The target is a DUF309 domain-containing protein from Pseudomonadota.

Target sequence: MTNSPEFITQWPTHAYVPGQSERHPEHAFDELTSSVNTTLSVEELSQSMAFRHGLIYLDGGYYWEAHEVFEPIWLVLPNDSLERLFVQGLIQLSNAHLKFKMDRPKASLRLCQMARELITQAEHTTIMGVNRASILQQINELEIRINI

Starting nanobody binder, numbered sequentially along the chain: QVQLQESGGGLVQPGGSLRLSCAASGFTVSTYTMGWFRQAPGKEREFVAASSELLGSTNYADSVKGRFTISTDNAKNTVYLQMNSLNSGDTAVYYCAASQRISLRYDVPSRYDYWGQGTQVTVSS

Predicted structure:
Amino acid sequence: MTNSPEFITQWPTHAYVPGQSERHPEHAFDELTSSVNTTLSVEELSQSMAFRHGLIYLDGGYYWEAHEVFEPIWLVLPNDSLERLFVQGLIQLSNAHLKFKMDRPKASLRLCQMARELITQAEHTTIMGVNRASILQQINELEIRINI
Amino acid sequence: QVQLQESGGGLVQPGGSLRLSCAASGFTVSTYTMGWFRQAPGKEREFVAASSELLGSTNYADSVKGRFTISTDNAKNTVYLQMNSLNSGDTAVYYCAASQRISLRYDVPSRYDYWGQGTQVTVSS
């Protein structure tokens, strides 16, 4: 539980939910994502500001924002890698949460199923520093909420 | 190598219908975000519709909701825009666009990397 003194979380001004709150400016997340490129290793990507904030945002209920910062990571990961499957799964979990907040439970459930398939295919206990079972549990918990 | 070719534009009376097609080559439409934009004379391009299988979504501009439908035929690698109940405000050049990104900013033209040449739709009485 030791935090690096160099790491300072950059919180969004709010959680954007389309139709319910104000959309973020176009470049609001560029500081987090501008260093992501194809020359970075998987380890460097896992330690990036974009990936670390994506995890913080997903945990904190900033689902639109989590997708926004995860997407550049997904784009540059190797096509056949477990990590790309895993990050796409995180994106779809973020989208599932977002659709649920938008009162779109059918879409939310479909996205949970897509996320589960992707996360399950990333067959490793820990991926990019994240416990896979923890993500599967989050998907399960959301599916329970959708069905209530 | 990526190419988008729109077709199906033309002259139509108010209240009429038209279906635009966008044939894609050099990529598979199901793995991209596909969008339709339009531009009337003297105006900026505006978002019309987008579809992403990877996002599990379709989205429409408010001005066309309920009248326009975006769809795809993956066997033909083609995206369609069915336009019903047309009015004079729909007169524009319609552009098909494609993005490899899966961004939720589907209505921002700068997020699309590939564009067709456009097809003219004219609604006149």

All structures and binding outcomes described here are computed predictions, and none has been measured.

The first candidate carries Gly56Trp in the binder's CDR2, a change predicted to favour interaction with the target. Glycine has no side chain and only grazes the target's Arg110. Tryptophan lies against Ala107, Arg110 and Met114 on a target helix, and the binder's neighbouring Leu55 settles against the target's His67. The gain plausibly comes from covering a largely unused surface, since even an arginine offers a nonpolar stalk to rest on. This candidate becomes the baseline, the best design so far and the one on which the next change is made.

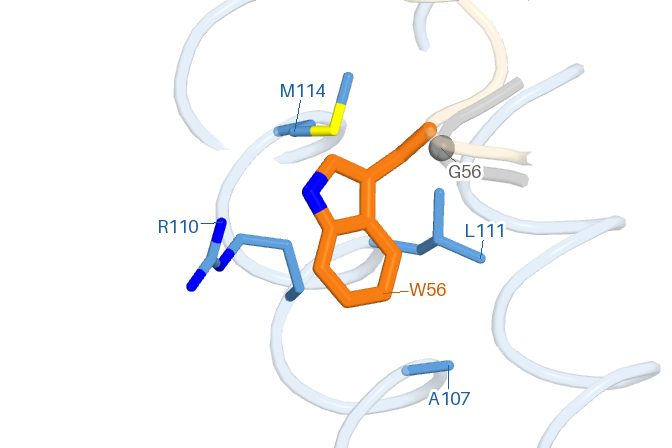
Gly56Trp beside the target's Ala107, Arg110, Leu111 and Met114, with the old residue in gray, the new one in orange and target residues in blue. In every panel, a dashed line is a polar contact in that particular model; only those that persist from model to model count as bonds in the text.

Once Arg105Trp is introduced in CDR3, the binder is expected to hold the target more tightly. The arginine forms a salt bridge with the target's Glu68, hydrogen bonds to the backbone of His24 and Pro25, and touches Glu26 and Trp64, but it also brings its positive charge close to that of the target's Arg23. Tryptophan spreads across Arg23, Pro25, Glu26, Trp64 and Glu68, and keeps a hydrogen bond to Glu68. Elsewhere, the binder's Arg101 comes to rest on the target's Leu75. A broad, neutral ring that removes a repulsion seems to be worth more than the lost polar bonds. Trp105 joins Trp56 in the baseline.

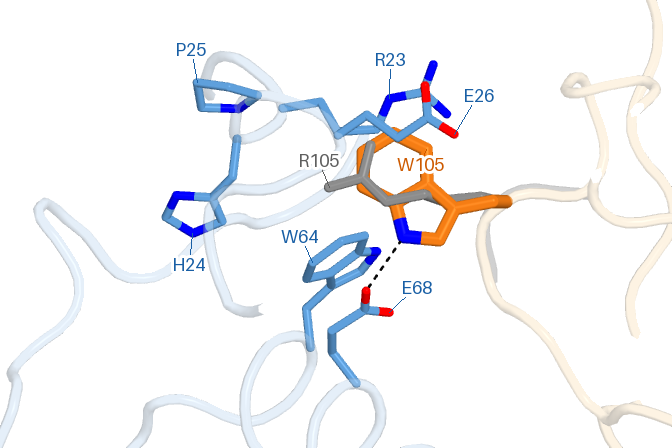
Arg105Trp among the target's Arg23, His24, Pro25, Glu26, Trp64 and Glu68.

By the model's reckoning, the Asp107Asn candidate is a far weaker binder than the baseline. The aspartate, in CDR3, forms a salt bridge with the target's Arg23, whereas asparagine makes only a glancing contact with it. The binder's Arg101 also loses its contact with the target's Leu75. Because the two side chains are nearly the same size and shape, the loss most likely reflects the missing negative charge. Asp107 stays.

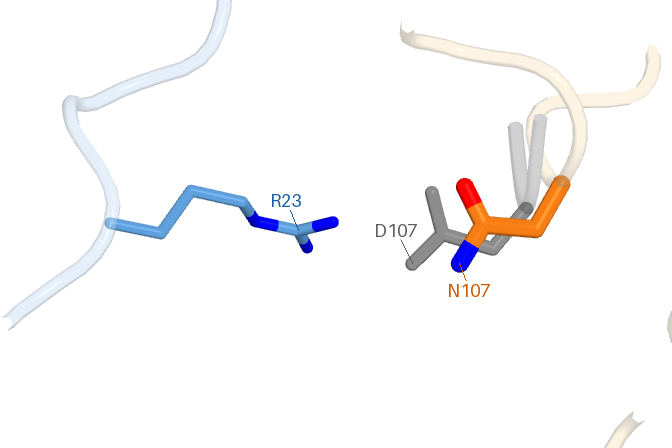
Asp107Asn next to the target's Arg23.

The predicted effect of Leu55Tyr, in CDR2, is to reduce engagement with the target. Leucine rests against the target's His67, and tyrosine preserves that contact while also reaching Asn95. The contacts alone therefore do not explain the decline. The longer, rigid side chain may be awkward to accommodate here, and touching more of the target is no guarantee of a better fit. The baseline keeps Leu55.

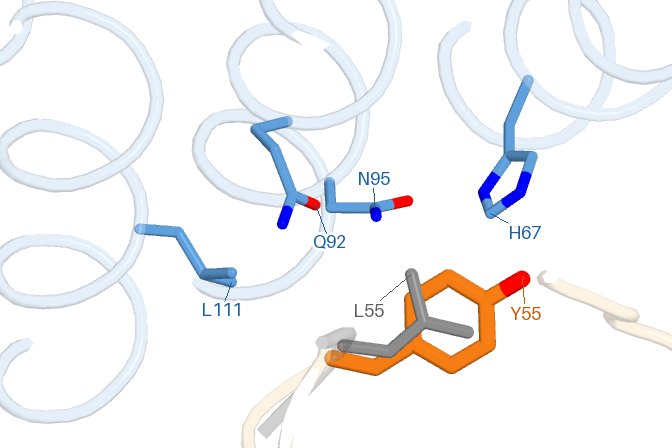
Leu55Tyr with the target's His67, Gln92, Asn95 and Leu111.

Set against the baseline, the computed affinity of the Leu55Ser candidate comes out behind. Serine gives up the contact with the target's His67 and merely brushes Asn95, Lys99 and Leu111. A small polar group probably leaves this space underfilled. Taken with the tyrosine result, this suggests a preference for a side chain of intermediate size, and leucine is again retained.

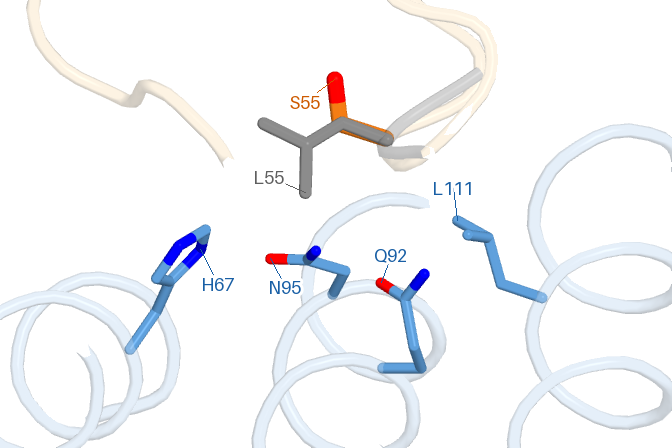
Leu55Ser with the target's His67, Gln92, Asn95 and Leu111.

With Trp105Lys, interaction with the target is predicted to be strongly disfavoured. Lysine forms a salt bridge with the target's Glu68, hydrogen bonds to the backbone of Glu26 and still touches Trp64, but it loses the ring's coverage of Arg23 and Pro25. The binder's Arg111 also switches its salt bridge from the target's Glu26 to Glu68. As with the original arginine, a slender cation appears to be a poor substitute for a wide aromatic face, even when it finds an acidic partner. Trp105 remains.

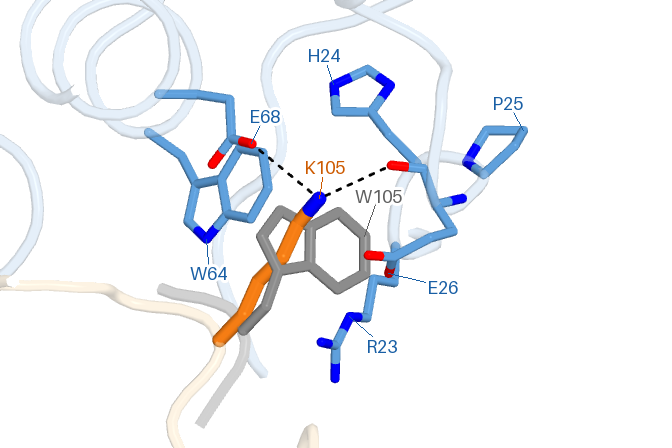
Trp105Lys among the target's Arg23, His24, Pro25, Glu26, Trp64 and Glu68.

When Arg101Leu is made in CDR3, the modelled binder holds the target more loosely. In the baseline, the arginine lies along the target's Glu71 and Leu75. Leucine reaches only Leu75, and a new backbone hydrogen bond between the binder's Trp56 and the target's Lys99 does not make up the difference. Arginine's length, and perhaps its positive charge near Glu71, may suit this partly acidic surface better than a purely nonpolar group. The change is dropped.

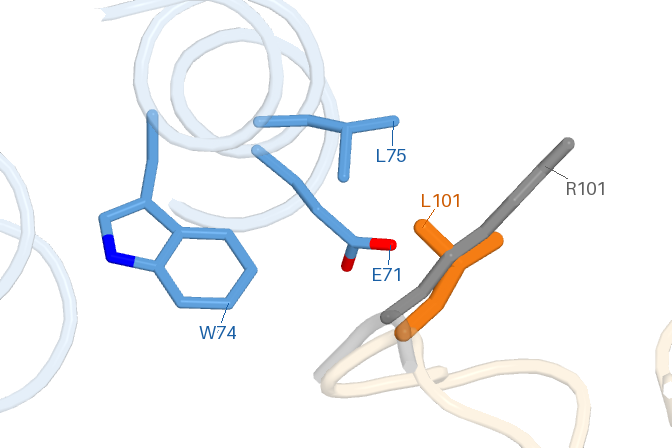
Arg101Leu beside the target's Glu71, Trp74 and Leu75.

The model rates the Trp105Pro candidate a much weaker binder than the baseline. It cannot place this variant on the target with confidence, so there are no new contacts to interpret. Proline lacks both the ring system that spans the target's surface from Arg23 to Trp64 and the donor that bonds to Glu68. It also restricts the backbone, which could distort CDR3. The baseline keeps its tryptophan.

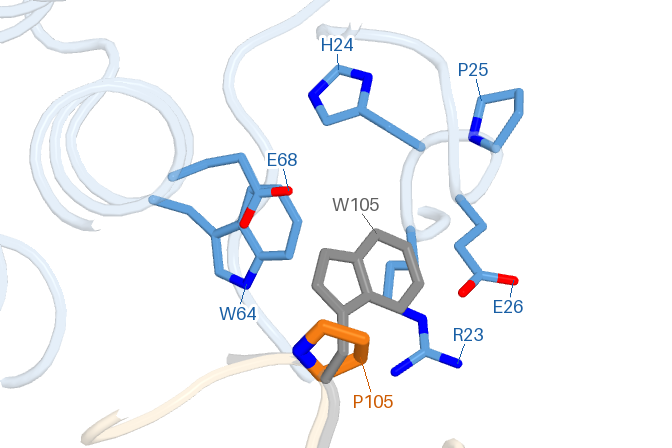
Trp105Pro laid onto the baseline's pose, with the target's Arg23, His24, Pro25, Glu26, Trp64 and Glu68.

For Gln100Asn, also in CDR3, predicted engagement is comparable to that of the baseline. Glutamine only skims the target's Trp74 and Leu75, and the shorter asparagine skims Trp74 alone. The position seems to lie at the margin of the interface, where trimming an amide side chain by one carbon matters little. With nothing gained, Gln100 is kept.

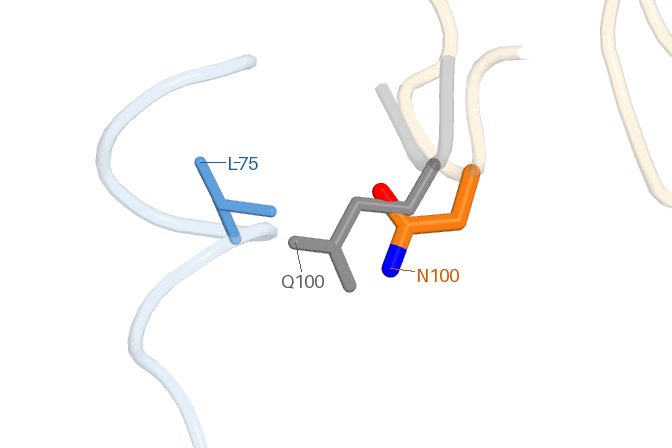
Gln100Asn near the target's Leu75.

The expected affinity of the Leu104Tyr candidate comes out about even with the baseline. Leucine, in CDR3, sits against the target's Trp64 and His67. Tyrosine keeps those contacts, extends to Asn95 and Leu98, and hydrogen bonds to Asn95, while the binder's Leu55 and Trp56 gain backbone hydrogen bonds to the target's Lys99. Why these additions bring no benefit is not evident from the contacts. The site evidently has room for an aromatic ring, but Leu104 is carried forward.

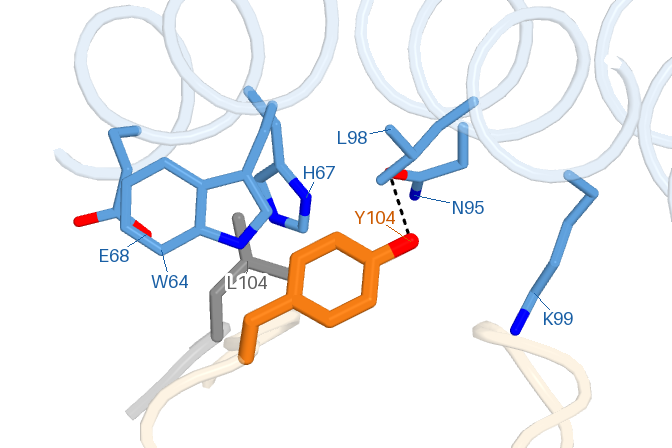
Leu104Tyr with the target's Trp64, His67, Glu68, Asn95, Leu98 and Lys99.

Under the Trp56Val change, interaction with the target is predicted to be favoured. In the current baseline, the tryptophan lies on the target's Arg110, Leu111 and Met114. Valine gives up Met114 but nestles against Ala107, Arg110 and Leu111. It also makes a backbone hydrogen bond to the target's Lys99, and the binder's Ser57 gains a hydrogen bond to the same lysine. Since tryptophan outperforms glycine and valine outperforms tryptophan, the likely reading is that this site rewards nonpolar contact, and that a compact side chain supplies it while letting CDR2 sit well against Lys99. The baseline now carries Val56 and Trp105.

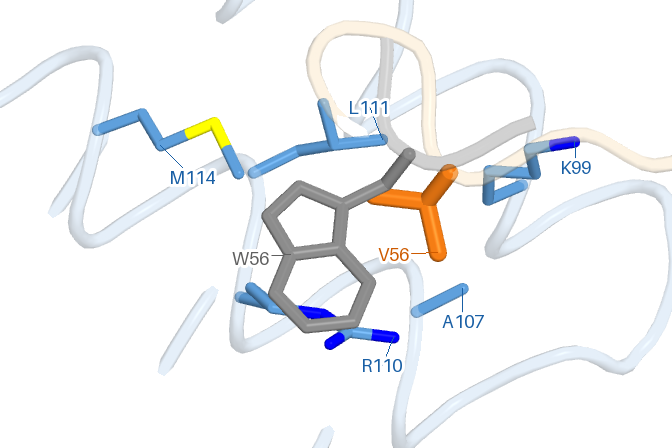
Trp56Val beside the target's Lys99, Ala107, Arg110, Leu111 and Met114.

With Trp105Lys made on this new baseline, the binder is expected to hold the target more loosely. Lysine now forms salt bridges with both Glu26 and Glu68 of the target, bonds to the backbone of Glu26 and touches Trp64, yet again leaves Arg23 and Pro25 uncovered. The binder's Arg111 gains a salt bridge to Glu68, but its Val108 and Arg111 no longer lie against Glu26, and Ser57 loses its bond to the target's Lys99. A decline in both backgrounds supports the inference that broad coverage matters more here than added charge pairs. Trp105 is retained.

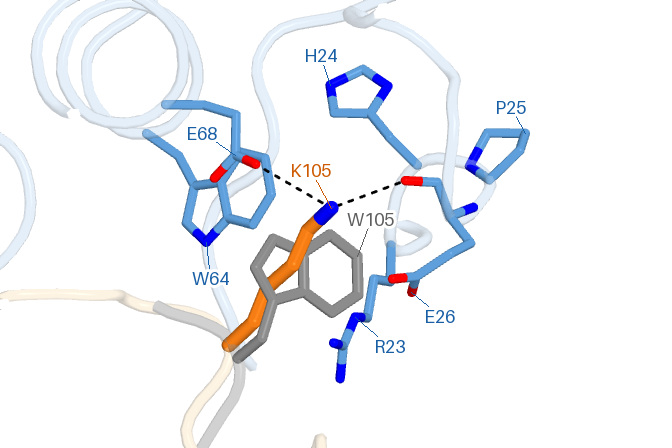
Trp105Lys in the Val56 background, with the target's Arg23, His24, Pro25, Glu26, Trp64 and Glu68.

According to the model, the Ser103Pro candidate is a far weaker binder than the baseline. At this CDR3 position, serine and proline alike make only slight contact with the target's Glu71. The binder's Ile102 gains a backbone hydrogen bond to Glu71, while its Ser57 loses the bond to Lys99 and its Arg111 no longer rests on Glu26. These shifts hardly account for so large a decline. Proline may instead strain the backbone between Ile102 and Leu104, both of which lie directly on the target. Ser103 stays.

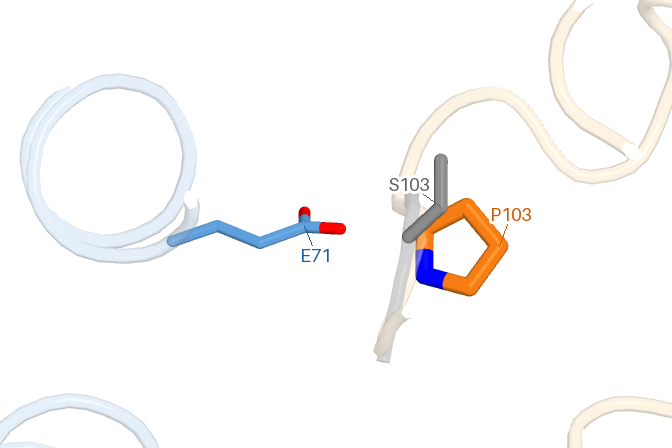
Ser103Pro next to the target's Glu71.

Ser103Asp leaves predicted engagement much as it is in the baseline. Aspartate places a negative charge near the target's Glu71, which serine only grazes. The binder's Leu104 picks up a contact with the target's Glu68, and Ser57 again loses its bond to Lys99. Tolerance of a like charge suggests that the side chain at 103 matters little, consistent with proline acting through the backbone. It also suggests that the Ser57 bond is dispensable. The baseline is unchanged.

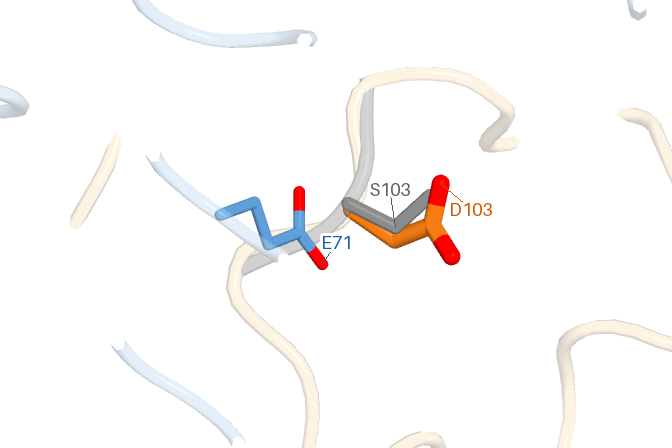
Ser103Asp next to the target's Glu71.

In computed affinity, the Leu104Pro candidate falls behind the baseline. Proline touches the target's Trp64 and His67, just as leucine does, although the binder's Ser57 loses its bond to Lys99 and its Arg111 no longer lies against Glu26. Because tyrosine is tolerated here, the trouble may be proline's shorter reach or its constraint on the loop, rather than a strict need for leucine. The change is set aside.

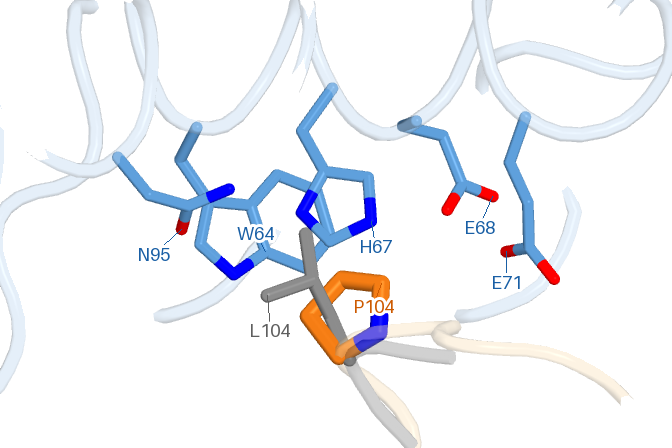
Leu104Pro with the target's Trp64, His67, Glu68, Glu71 and Asn95.

With Leu55His, interaction with the target is predicted to be essentially unaffected. Histidine trades leucine's firm contact with the target's His67 for light ones with His67, Asn95, Lys99 and Leu111. The binder's Leu104 gains a contact with Glu68, and Ser57 loses its bond to Lys99. Close contact with His67 thus appears not to be decisive. Histidine is nearer to leucine in size than serine or tyrosine is, which fits a preference for moderate bulk, though those two were tried on an earlier baseline. Leu55 is kept.

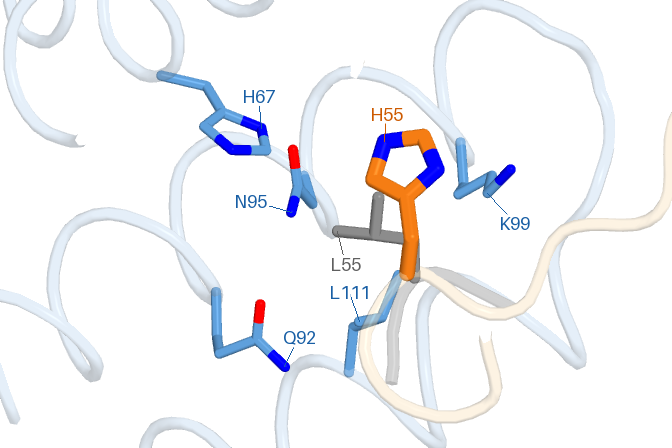
Leu55His with the target's His67, Gln92, Asn95, Lys99 and Leu111.

The best design overall is the Trp56Val candidate, which differs from the starting nanobody by Gly56Val + Arg105Trp. It is predicted to bind far better than the start, and its interface is modelled with confidence.

Final sequence: QVQLQESGGGLVQPGGSLRLSCAASGFTVSTYTMGWFRQAPGKEREFVAASSELLVSTNYADSVKGRFTISTDNAKNTVYLQMNSLNSGDTAVYYCAASQRISLWYDVPSRYDYWGQGTQVTVSS

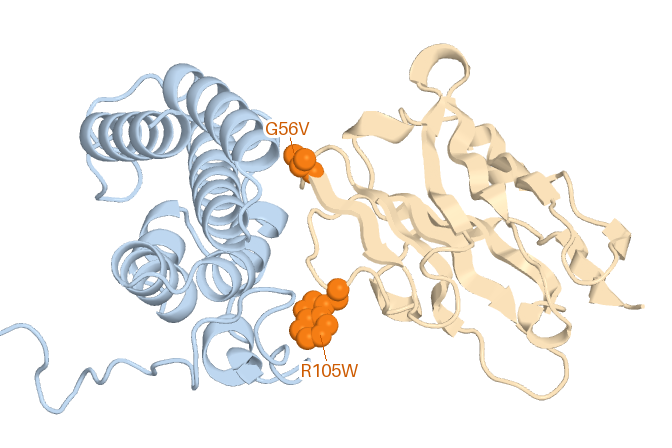
The whole final complex, with the target in pale blue, the binder in pale orange and the side chains of Val56 and Trp105 as orange spheres.

The predictions favour a binder that engages this target through both CDR3 and CDR2. In CDR3, they call for a broad aromatic side chain at 105, with tryptophan covering the target's Arg23, Pro25, Glu26 and Trp64 and bonding to Glu68, and for a negative charge at 107 to pair with Arg23. Position 104 takes leucine or tyrosine against the target's Trp64 and His67, and arginine does better than leucine at 101, beside Glu71 and Leu75. In CDR2, they favour a compact nonpolar residue at 56, against the target's Ala107, Arg110 and Leu111, and a medium-sized one such as leucine or histidine at 55.

Other contacts support the modelled interface but were not tested by substitution. The binder's Ile102 lies on the target's Trp74 and Ile91 and makes a backbone hydrogen bond to His67, Leu54 makes one to Gln92, and Arg111 pairs with Glu26. Binder positions 100 and 103 accept the polar replacements tried, without benefit. The predictions argue against proline at 103, 104 or 105, a slender cation at 105, neutralising Asp107, leaving glycine at 56, and placing serine or tyrosine at 55.